# Review of minibinder edits against a Bacillaceae universal stress protein

The target was a universal stress protein from Bacillaceae, or possibly one domain of it.

Target sequence: MSLKYQNILIGIDGSSEAEWALKKAIDVAKRNDATLVITHVIDTLSFAITETYDTAPALDKAKEYALSLLEKYKVQAKENGLSNVVIEVEYGSPKTFMTKKMISKYEIDLVVCGATGMTALERFMLGSVSSYITRHAPCDVLVVRTPEK

Starting binder sequence: SRIERLIKKARKEVKLIRRLIRRYRRALKRAKKDRGMSKDARRRRIALLRFLYENLKIYLSTAKDDVEDLKDLREELRRRGGEGGRGGRRRRNN

A model of the two together, with the target as the first chain:
Amino acid sequence: MSLKYQNILIGIDGSSEAEWALKKAIDVAKRNDATLVITHVIDTLSFAITETYDTAPALDKAKEYALSLLEKYKVQAKENGLSNVVIEVEYGSPKTFMTKKMISKYEIDLVVCGATGMTALERFMLGSVSSYITRHAPCDVLVVRTPEK
Amino acid sequence: SRIERLIKKARKEVKLIRRLIRRYRRALKRAKKDRGMSKDARRRRIALLRFLYENLKIYLSTAKDDVEDLKDLREELRRRGGEGGRGGRRRRNN
């Protein structure tokens, strides 16, 4: 079995925890000469709850914002010397994409996520994507702690 | 207890998603029969409704996982407070 990661996945939700975890993911990808897949999953549940005649334009706007955000992170990764960077914006369930769909699509062997909700019972159980990833991902997971300060 | 509140909240989410699934199924049936819209507007409406409906089914699956994971955690806590992480299988759907 190889000791090097080939394809690394990180999900970005705009939180400072995810941005901190991205720094680690870039470093790990460089050390492994791996492809880094940076993804944002537009959570469709909230749109389904509030569905109106404006839902389709709102979904389009969310995609435009997500693409601009991920392009910024792609530039950041390349400026730090990482050559193989893929960005992906998807609509759907973040939990399913991060533990099944993206893993299958890109043959992910490491998922990097922030530690948000990992130490608190309420955060652990109230829909934390990071917590779900550690419980259900079929590959290695690197949980990155954000320093308090 | 905090774990019981979390389980109750997770169960409420499952119930909400099931209710939304039923509502979208009915909305899809109505949209397919709606001759008050232009053909193109009806197609776009059906596509949006189908898209949200299919995603709700996926959300139901992960919401159910959350309930089961919390129930497993509750059982571990009850067994012997702090005796040790028995870790057990958490996923039940696969």
């Amino acid at each position: 079995m190889s000791l090097k990661y080939q394809n690394i996945l990180i999900g970005i939700d705009g939180s400072s925890e995810a941005e901190w975890a991205l720094k680690k993911a870039i470093d790990v990808a460089k050390r492994n000469d791996a492809t880094l897949v940076i993804t944002h999953v537009i959570d469709t549940l909230s749109f389904a709850i509030t569905e109106t005649y404006d839902t389709a334009p709102a979904l389009d706007k969310a995609k435009e914002y997500a693409l601009s955000l991920l392009e910024k992170y792609k530039v950041q990764a390349k400026e730090n010397g990482l050559s193989n960077v893929v960005i992906e914006v998807e609509y759907g369930s973040p939990k399913t994409f991060m533990t099944k769909k993206m893993i299958s699509k890109y043959e992910i062997d490491l998922v990097v996520c922030g530690a948000t909700g990992m130490t608190a019972l309420e955060r652990f159980m109230l829909g934390s994507v990071s917590s779900y990833i550690t419980r259900h991902a079929p590959c290695d997971v690197l949980v990155v702690r954000t320093p308090e300060k | 207890s905090r774990i019981e509140r979390l389980i109750k909240k997770a169960r409420k989410e499952v119930k909400l998603i099931r209710r939304l699934i039923r509502r979208y199924r009915r909305a899809l049936k109505r949209a397919k029969k709606d001759r008050g819209m232009s053909k193109d507007a009806r197609r776009r409406r059906i596509a949006l409704l189908r898209f949200l409906y299919e995603n709700l089914k996926i959300y139901l699956s992960t919401a159910k996982d959350d309930v089961e994971d919390l129930k497993d955690l509750r059982e571990e806590l009850r067994r012997r407070g702090g005796e040790g992480g028995r870790g057990g299988r958490r996923r039940r759907n696969n």

Every structure and every statement about binding here came from computation, with nothing measured by experiment.

## Candidate 1: Lys12 to Ala

Changing the binder's Lys12 to Ala made no appreciable difference to the score, so the starting design remained the reference, the best design so far. Neither residue at this position in the first helix made steady contact with the target, so removing the long, charged side chain cost no interaction.

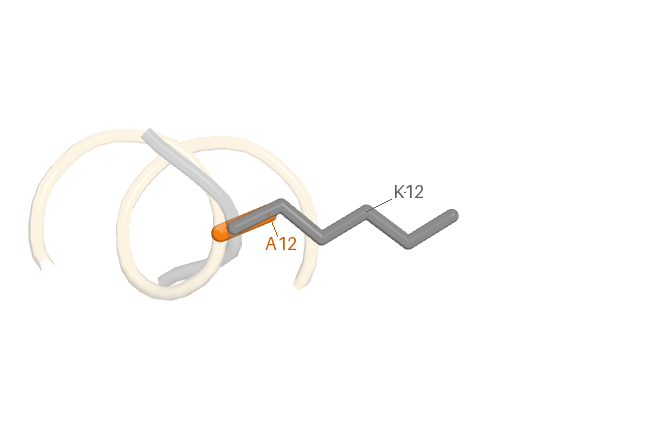
Close-up of Lys12 to Ala, with the old side chain gray and the new one orange; target residues, blue in these views, are too distant to be drawn here. Here and below, any dashes link polar atoms that lie close in one sampled model; the discussion ignores those that don't recur across predictions.

## Candidate 2: Arg89 to Tyr

The edit of Arg89 to Tyr was expected to leave affinity about the same and was not kept. Position 89 lay in the loop at the binder's C-terminal end, where neither the charged group nor the aromatic ring found a lasting partner on the target.

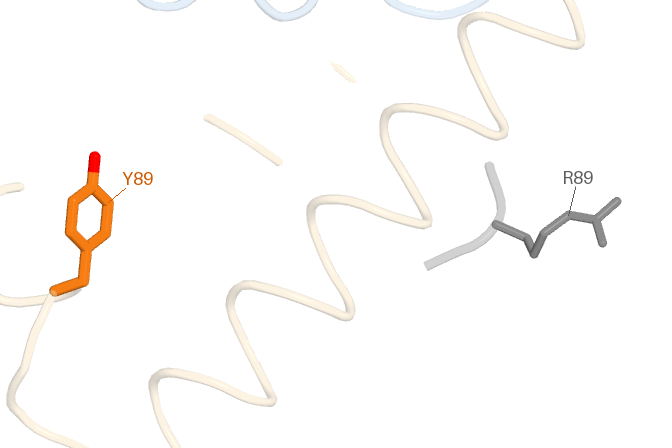
Arg89 to Tyr, with the old binder laid onto the new pose and no target residue near enough to draw.

## Candidate 3: Leu6 to Ala

With Leu6 changed to Ala, the candidate scored level with the reference, which stayed in place. In the binder's first helix, Leu6 had packed against the target's Met125 and Leu126, whereas Ala only grazed Met125. Elsewhere, the binder's Leu52 gained contact with the target's Ala48. Giving up hydrophobic packing at no evident cost suggested that position 6 contributed little.

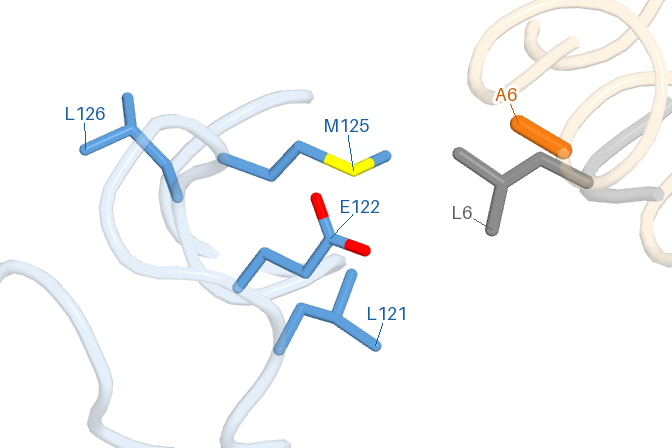
Leu6 to Ala beside the target's Leu121, Glu122, Met125 and Leu126.

## Candidate 4: Arg90 to Met

Arg90 to Met brought no expected change in affinity and was set aside. Neither side chain held on to the target from the terminal loop. The binder's Leu52 and Leu70 picked up contacts with the target's Glu51 and Phe124, respectively, without a discernible benefit.

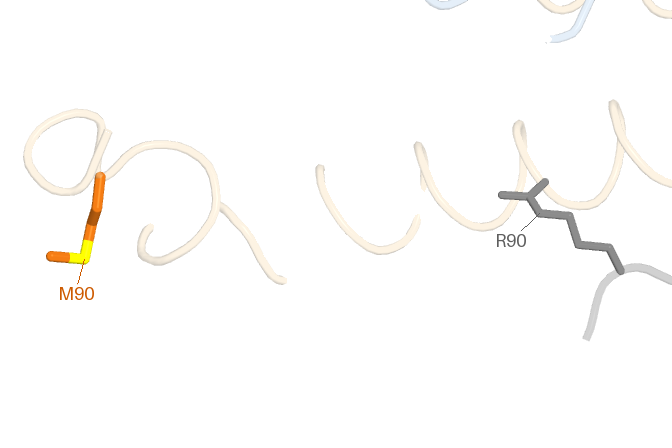
Arg90 to Met, with the old binder overlaid on the new pose and no target residue in drawing range.

## Candidate 5: Arg91 to Tyr

The score was essentially unmoved by Arg91 to Tyr, and the reference stood. Tyrosine can offer both a packing surface and a hydrogen bond, but at this position in the binder's loop it engaged the target no more steadily than arginine had.

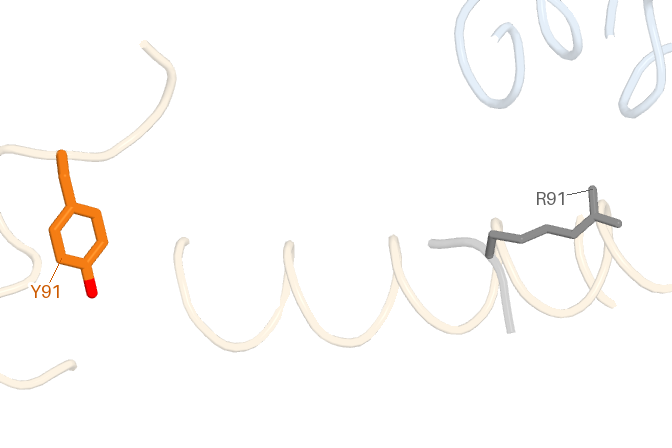
Arg91 to Tyr, with the old binder superposed on the new pose and no target residue close enough to show.

## Candidate 6: Leu6 to Tyr

Leu6 to Tyr was neither superior nor inferior by the score, so the binder kept its leucine. The ring packed against the target's Met125 but lost Leu126. Since both a smaller and a larger residue were tolerated, this part of the first helix appeared to place few demands on side-chain shape.

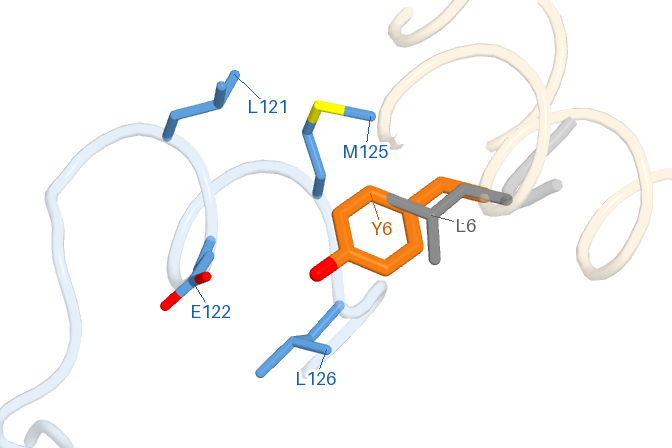
Leu6 to Tyr near the target's Leu121, Glu122, Met125 and Leu126.

## Candidate 7: Tyr59 to Leu

Replacing Tyr59 with Leu was expected to reduce affinity, and the edit was dropped. From the binder's second helix, Tyr59 had packed against the target's Leu45, Gly92 and Ser93 and hydrogen-bonded to Asp43 and the Gly92 backbone. Leucine retained only the packing on Leu45 and Ser93. Hydrophobic character alone seemed insufficient, although this edit removed the ring and the hydroxyl together and could not separate their roles.

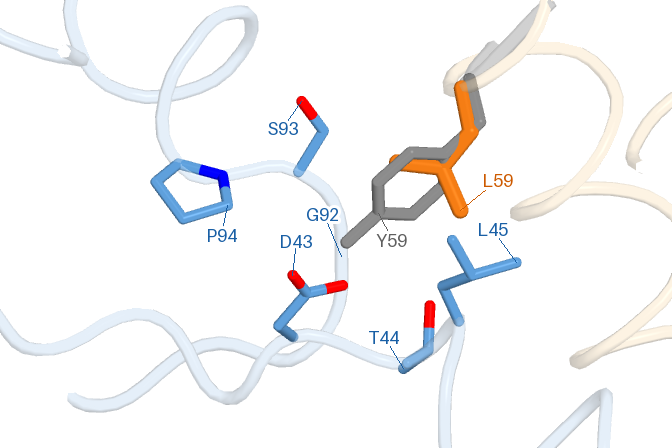
Tyr59 to Leu among the target's Asp43, Thr44, Leu45, Gly92, Ser93 and Pro94.

## Candidate 8: Arg91 to Met

Arg91 to Met tied with the reference and was not carried forward. The binder's Leu52 gained packing on the target's Ala48, but position 91 itself still had no stable contact. Aromatic and flexible hydrophobic replacements had both left the prediction unchanged, as would fit a loop outside the interface.

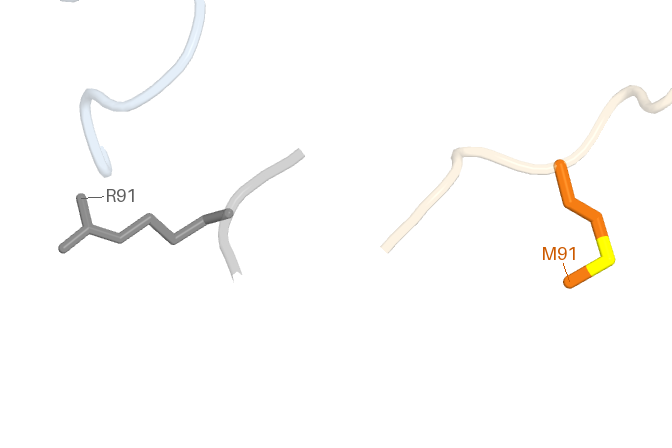
Arg91 to Met, with the old binder laid onto the new pose and no target residue near enough to appear.

## Candidate 9: Asp69 to Leu

The candidate with Asp69 changed to Leu was inferior by the score and was discarded. Asp69, in the binder's second helix, had formed a salt bridge with the target's Arg135 and a hydrogen bond with His136. Leucine still packed against Arg135 but could make neither polar interaction.

The losses extended along the helix. The binder's Asp66 lost its own salt bridge to Arg135, and Asp65 stopped packing against the target's Tyr132 and His136. A new contact between the binder's Leu52 and the target's Ala48 did not compensate. The aspartates probably worked as a group, matching a basic patch on the target.

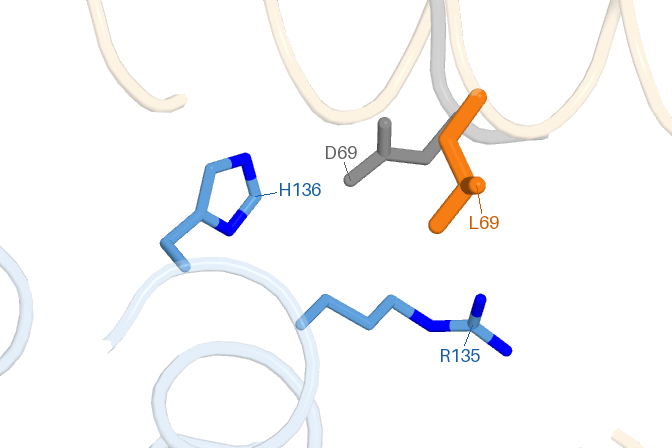
Asp69 to Leu facing the target's Arg135 and His136.

## Candidate 10: Thr62 to Tyr

A reduction in affinity was expected from Thr62 to Tyr, so the reference was retained. Thr62, also in the binder's second helix, had packed against the target's Lys95 and Tyr132. The new ring kept Tyr132, reached Thr96 and hydrogen-bonded to Lys100, but lost Lys95.

The binder's Leu52 again met the target's Ala48, while its Asp65 lost packing on Tyr132 and His136. The tyrosine may have been too bulky, making contacts of its own at the expense of the fit one helical turn away.

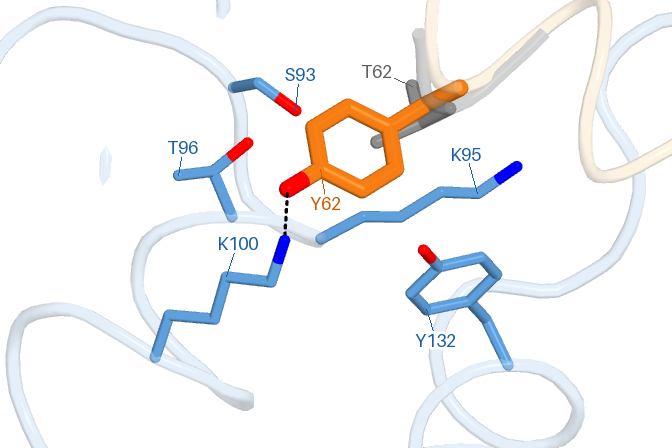
Thr62 to Tyr with the target's Ser93, Lys95, Thr96, Lys100 and Tyr132.

## Candidate 11: Thr62 to Val

Thr62 to Val scored about the same as the reference and was not adopted. Valine has nearly the shape of threonine, with a methyl in place of the hydroxyl, and it preserved the packing on the target's Lys95 and Tyr132. Read alongside the tyrosine result, this suggested that compact size mattered more here than polarity.

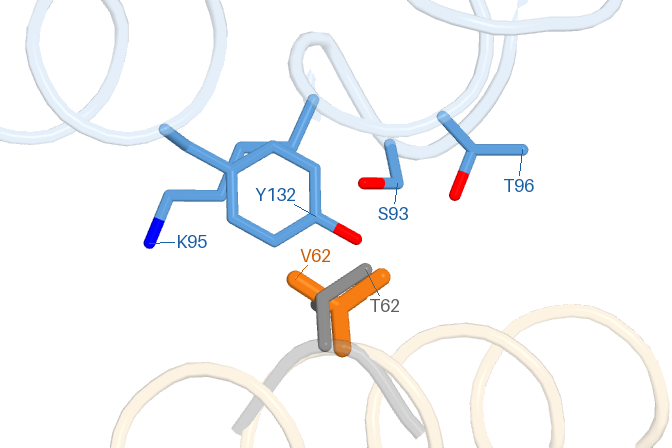
Thr62 to Val with the target's Ser93, Lys95, Thr96 and Tyr132.

## Candidate 12: Ile58 to Gly

Ile58 to Gly was expected to enhance affinity, and this candidate became the reference. Ile58 had packed against the target's Thr96. With the side chain gone, the binder's backbone hydrogen-bonded to that residue instead.

Its neighbors in the second helix also made new contacts. Asn55 packed on the target's Gly92, Tyr59 hydrogen-bonded to the target's Leu45 backbone, and Thr62 reached Thr96, although the binder's Phe51 lost the target's Thr44. Glycine usually destabilizes a helix, but here removing a branched side chain plausibly let the helix settle closer to the target.

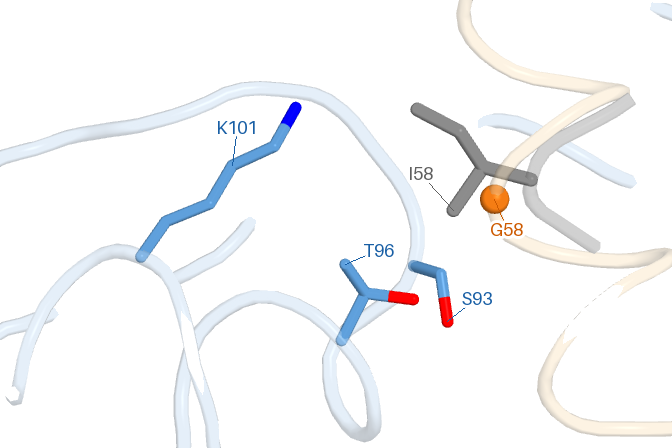
Ile58 to Gly near the target's Ser93, Thr96 and Lys101.

## Candidate 13: Ala10 to Val

Made on the Gly58 reference, Ala10 to Val left the expected affinity much as it was and was not retained. The added bulk in the binder's first helix produced no steady contact with the target, and alanine had made none either.

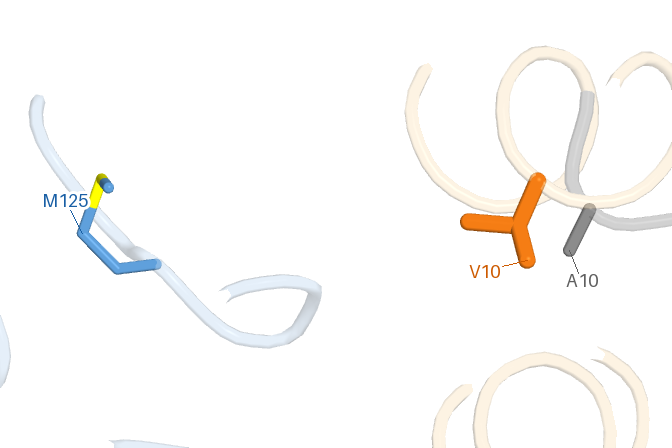
Ala10 to Val near the target's Met125.

## Candidate 14: Leu70 to Tyr

The score did not distinguish Leu70 to Tyr from the reference, so leucine stayed. Leu70, in the binder's second helix, had no consistent target contact, and the larger tyrosine merely brushed the target's Arg135. Elsewhere, the binder's Asn55 exchanged packing on the target's Gly92 for a hydrogen bond to its backbone, with no apparent net gain.

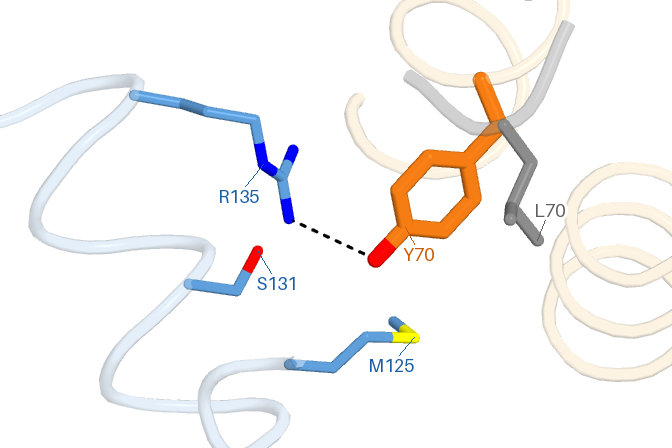
Leu70 to Tyr near the target's Met125, Ser131 and Arg135.

## Candidate 15: Leu52 to Lys

Leu52 to Lys proved inferior by the score and was rejected. In the reference, this residue of the binder's second helix packed against the target's Glu51. Lysine formed no salt bridge with that glutamate and instead hydrogen-bonded to the backbone of the target's Thr52.

The binder also lost the salt bridge from Arg45 to Glu51, the hydrogen bond from Arg23 to the target's Ile49 backbone, and the packing of Arg2 on the target's Leu121. It gained a hydrogen bond from Ser61 to the target's Lys100. Another positive charge may have unsettled the existing arrangement around Glu51, so a nearby acid was no guarantee that lysine would suit the site.

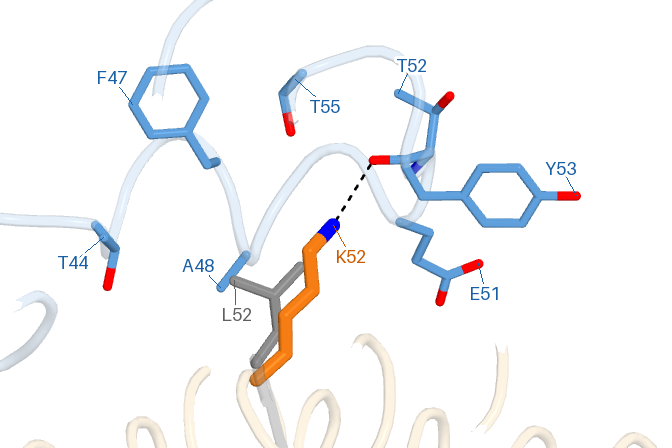
Leu52 to Lys with the target's Thr44, Phe47, Ala48, Glu51, Thr52, Tyr53 and Thr55.

## Candidate 16: Tyr59 to Phe

Changing Tyr59 to Phe gave a candidate that was superior by the score, and it became the reference, now carrying Gly58 and Phe59. Tyrosine had hydrogen-bonded to the target's Asp43 and to the backbone of Thr44, Leu45 and Gly92. Phenylalanine gave up those bonds, kept the packing on Asp43, Leu45, Gly92 and Ser93, and extended it to Thr44 and Pro94. Elsewhere, the binder's Arg2 and Phe51 lost contact with the target's Leu121 and Leu59, respectively.

Together with the leucine result, this pointed to the ring as the useful feature. A buried hydroxyl must shed its water, and its hydrogen bonds may not have repaid that cost. The ring may also have seated better without it.

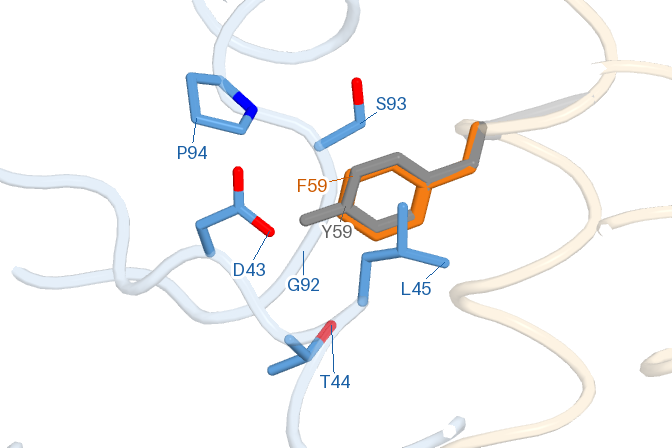
Tyr59 to Phe among the target's Asp43, Thr44, Leu45, Gly92, Ser93 and Pro94.

## Candidate 17: Phe59 to Gln

Phe59 to Gln was expected to reduce affinity, and phenylalanine was kept. Glutamine restored a hydrogen bond to the target's Asp43, but its packing shrank to Leu45 and Ser93, just as leucine's had.

Hydrogen bonds also disappeared from the binder's Arg23, Asn55 and Gly58 to the target's Ile49, Thr44 and Thr96, respectively. New packing by the binder's Arg2, Phe51 and Leu73 on the target's Leu121, Thr44 and Phe124 did not offset the losses. Across the residues tried at position 59, filling the site with a flat ring appeared to matter more than bonding to Asp43.

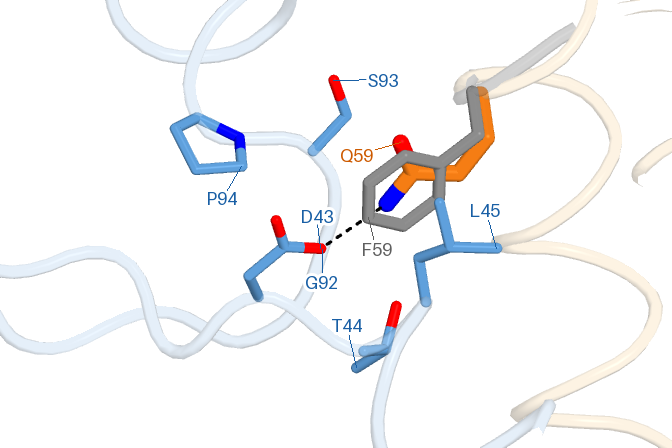
Phe59 to Gln among the target's Asp43, Thr44, Leu45, Gly92, Ser93 and Pro94.

## Candidate 18: Arg89 to Tyr

Repeated on the reference with Gly58 and Phe59, Arg89 to Tyr again made no real difference to the score and was left out. The loop position remained without a steady target partner. The binder's Phe51 regained packing on the target's Leu59, to no evident effect.

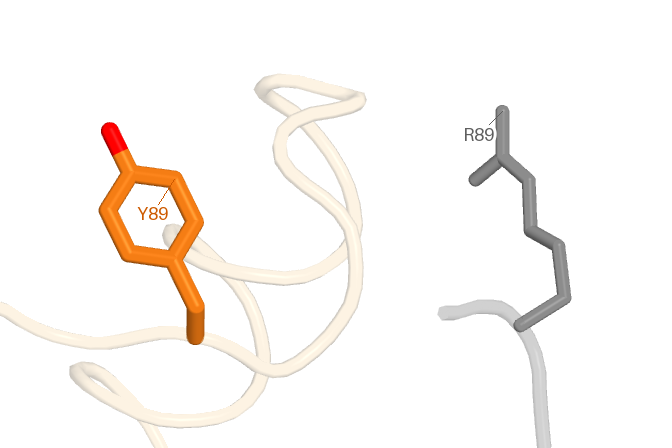
Arg89 to Tyr, with the old binder overlaid on the new pose and no target residue close enough to draw.

## The resulting design

The best design overall was candidate 16, which carried Ile58 to Gly and Tyr59 to Phe. It was far superior to the starting design by the score, and its interface was predicted with confidence.

Final binder sequence: SRIERLIKKARKEVKLIRRLIRRYRRALKRAKKDRGMSKDARRRRIALLRFLYENLKGFLSTAKDDVEDLKDLREELRRRGGEGGRGGRRRRNN

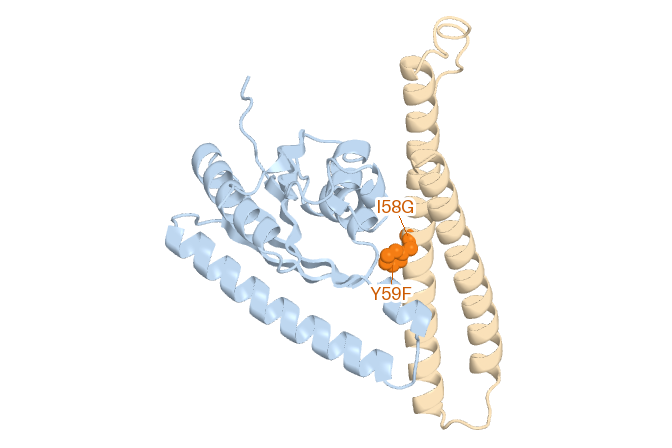
The whole final complex, with the target pale blue, the binder pale orange and the side chains that differ from the start shown as orange spheres.

## What the predictions favored against this target

The binder's second helix carried most of the modelled interface. At position 59, the predictions favored an aromatic ring against the target's Asp43 to Leu45 and Gly92 to Pro94, with Phe preferred to Tyr. At position 58, they favored Gly over Ile, with a backbone hydrogen bond to the target's Thr96. Position 62 suited a compact residue, Thr or Val, against the target's Lys95 and Tyr132.

Farther along that helix, the predictions favored keeping the binder's Asp65, Asp66 and Asp69 opposite the target's Lys95, Tyr132, Arg135 and His136, although only Asp69 was tested directly. Toward the other end, the binder's Leu20, Arg23, Tyr24 and Arg45 engaged the target's Ala48, Ile49 and Glu51, but their importance went untested. Edits at binder positions 6, 10, 12, 70 and 89 to 91 made little difference.

The predictions argued against Leu or Gln in place of the ring at binder position 59, a bulky ring at 62, a hydrophobic replacement for the acid at 69, and Lys in place of the Leu at 52.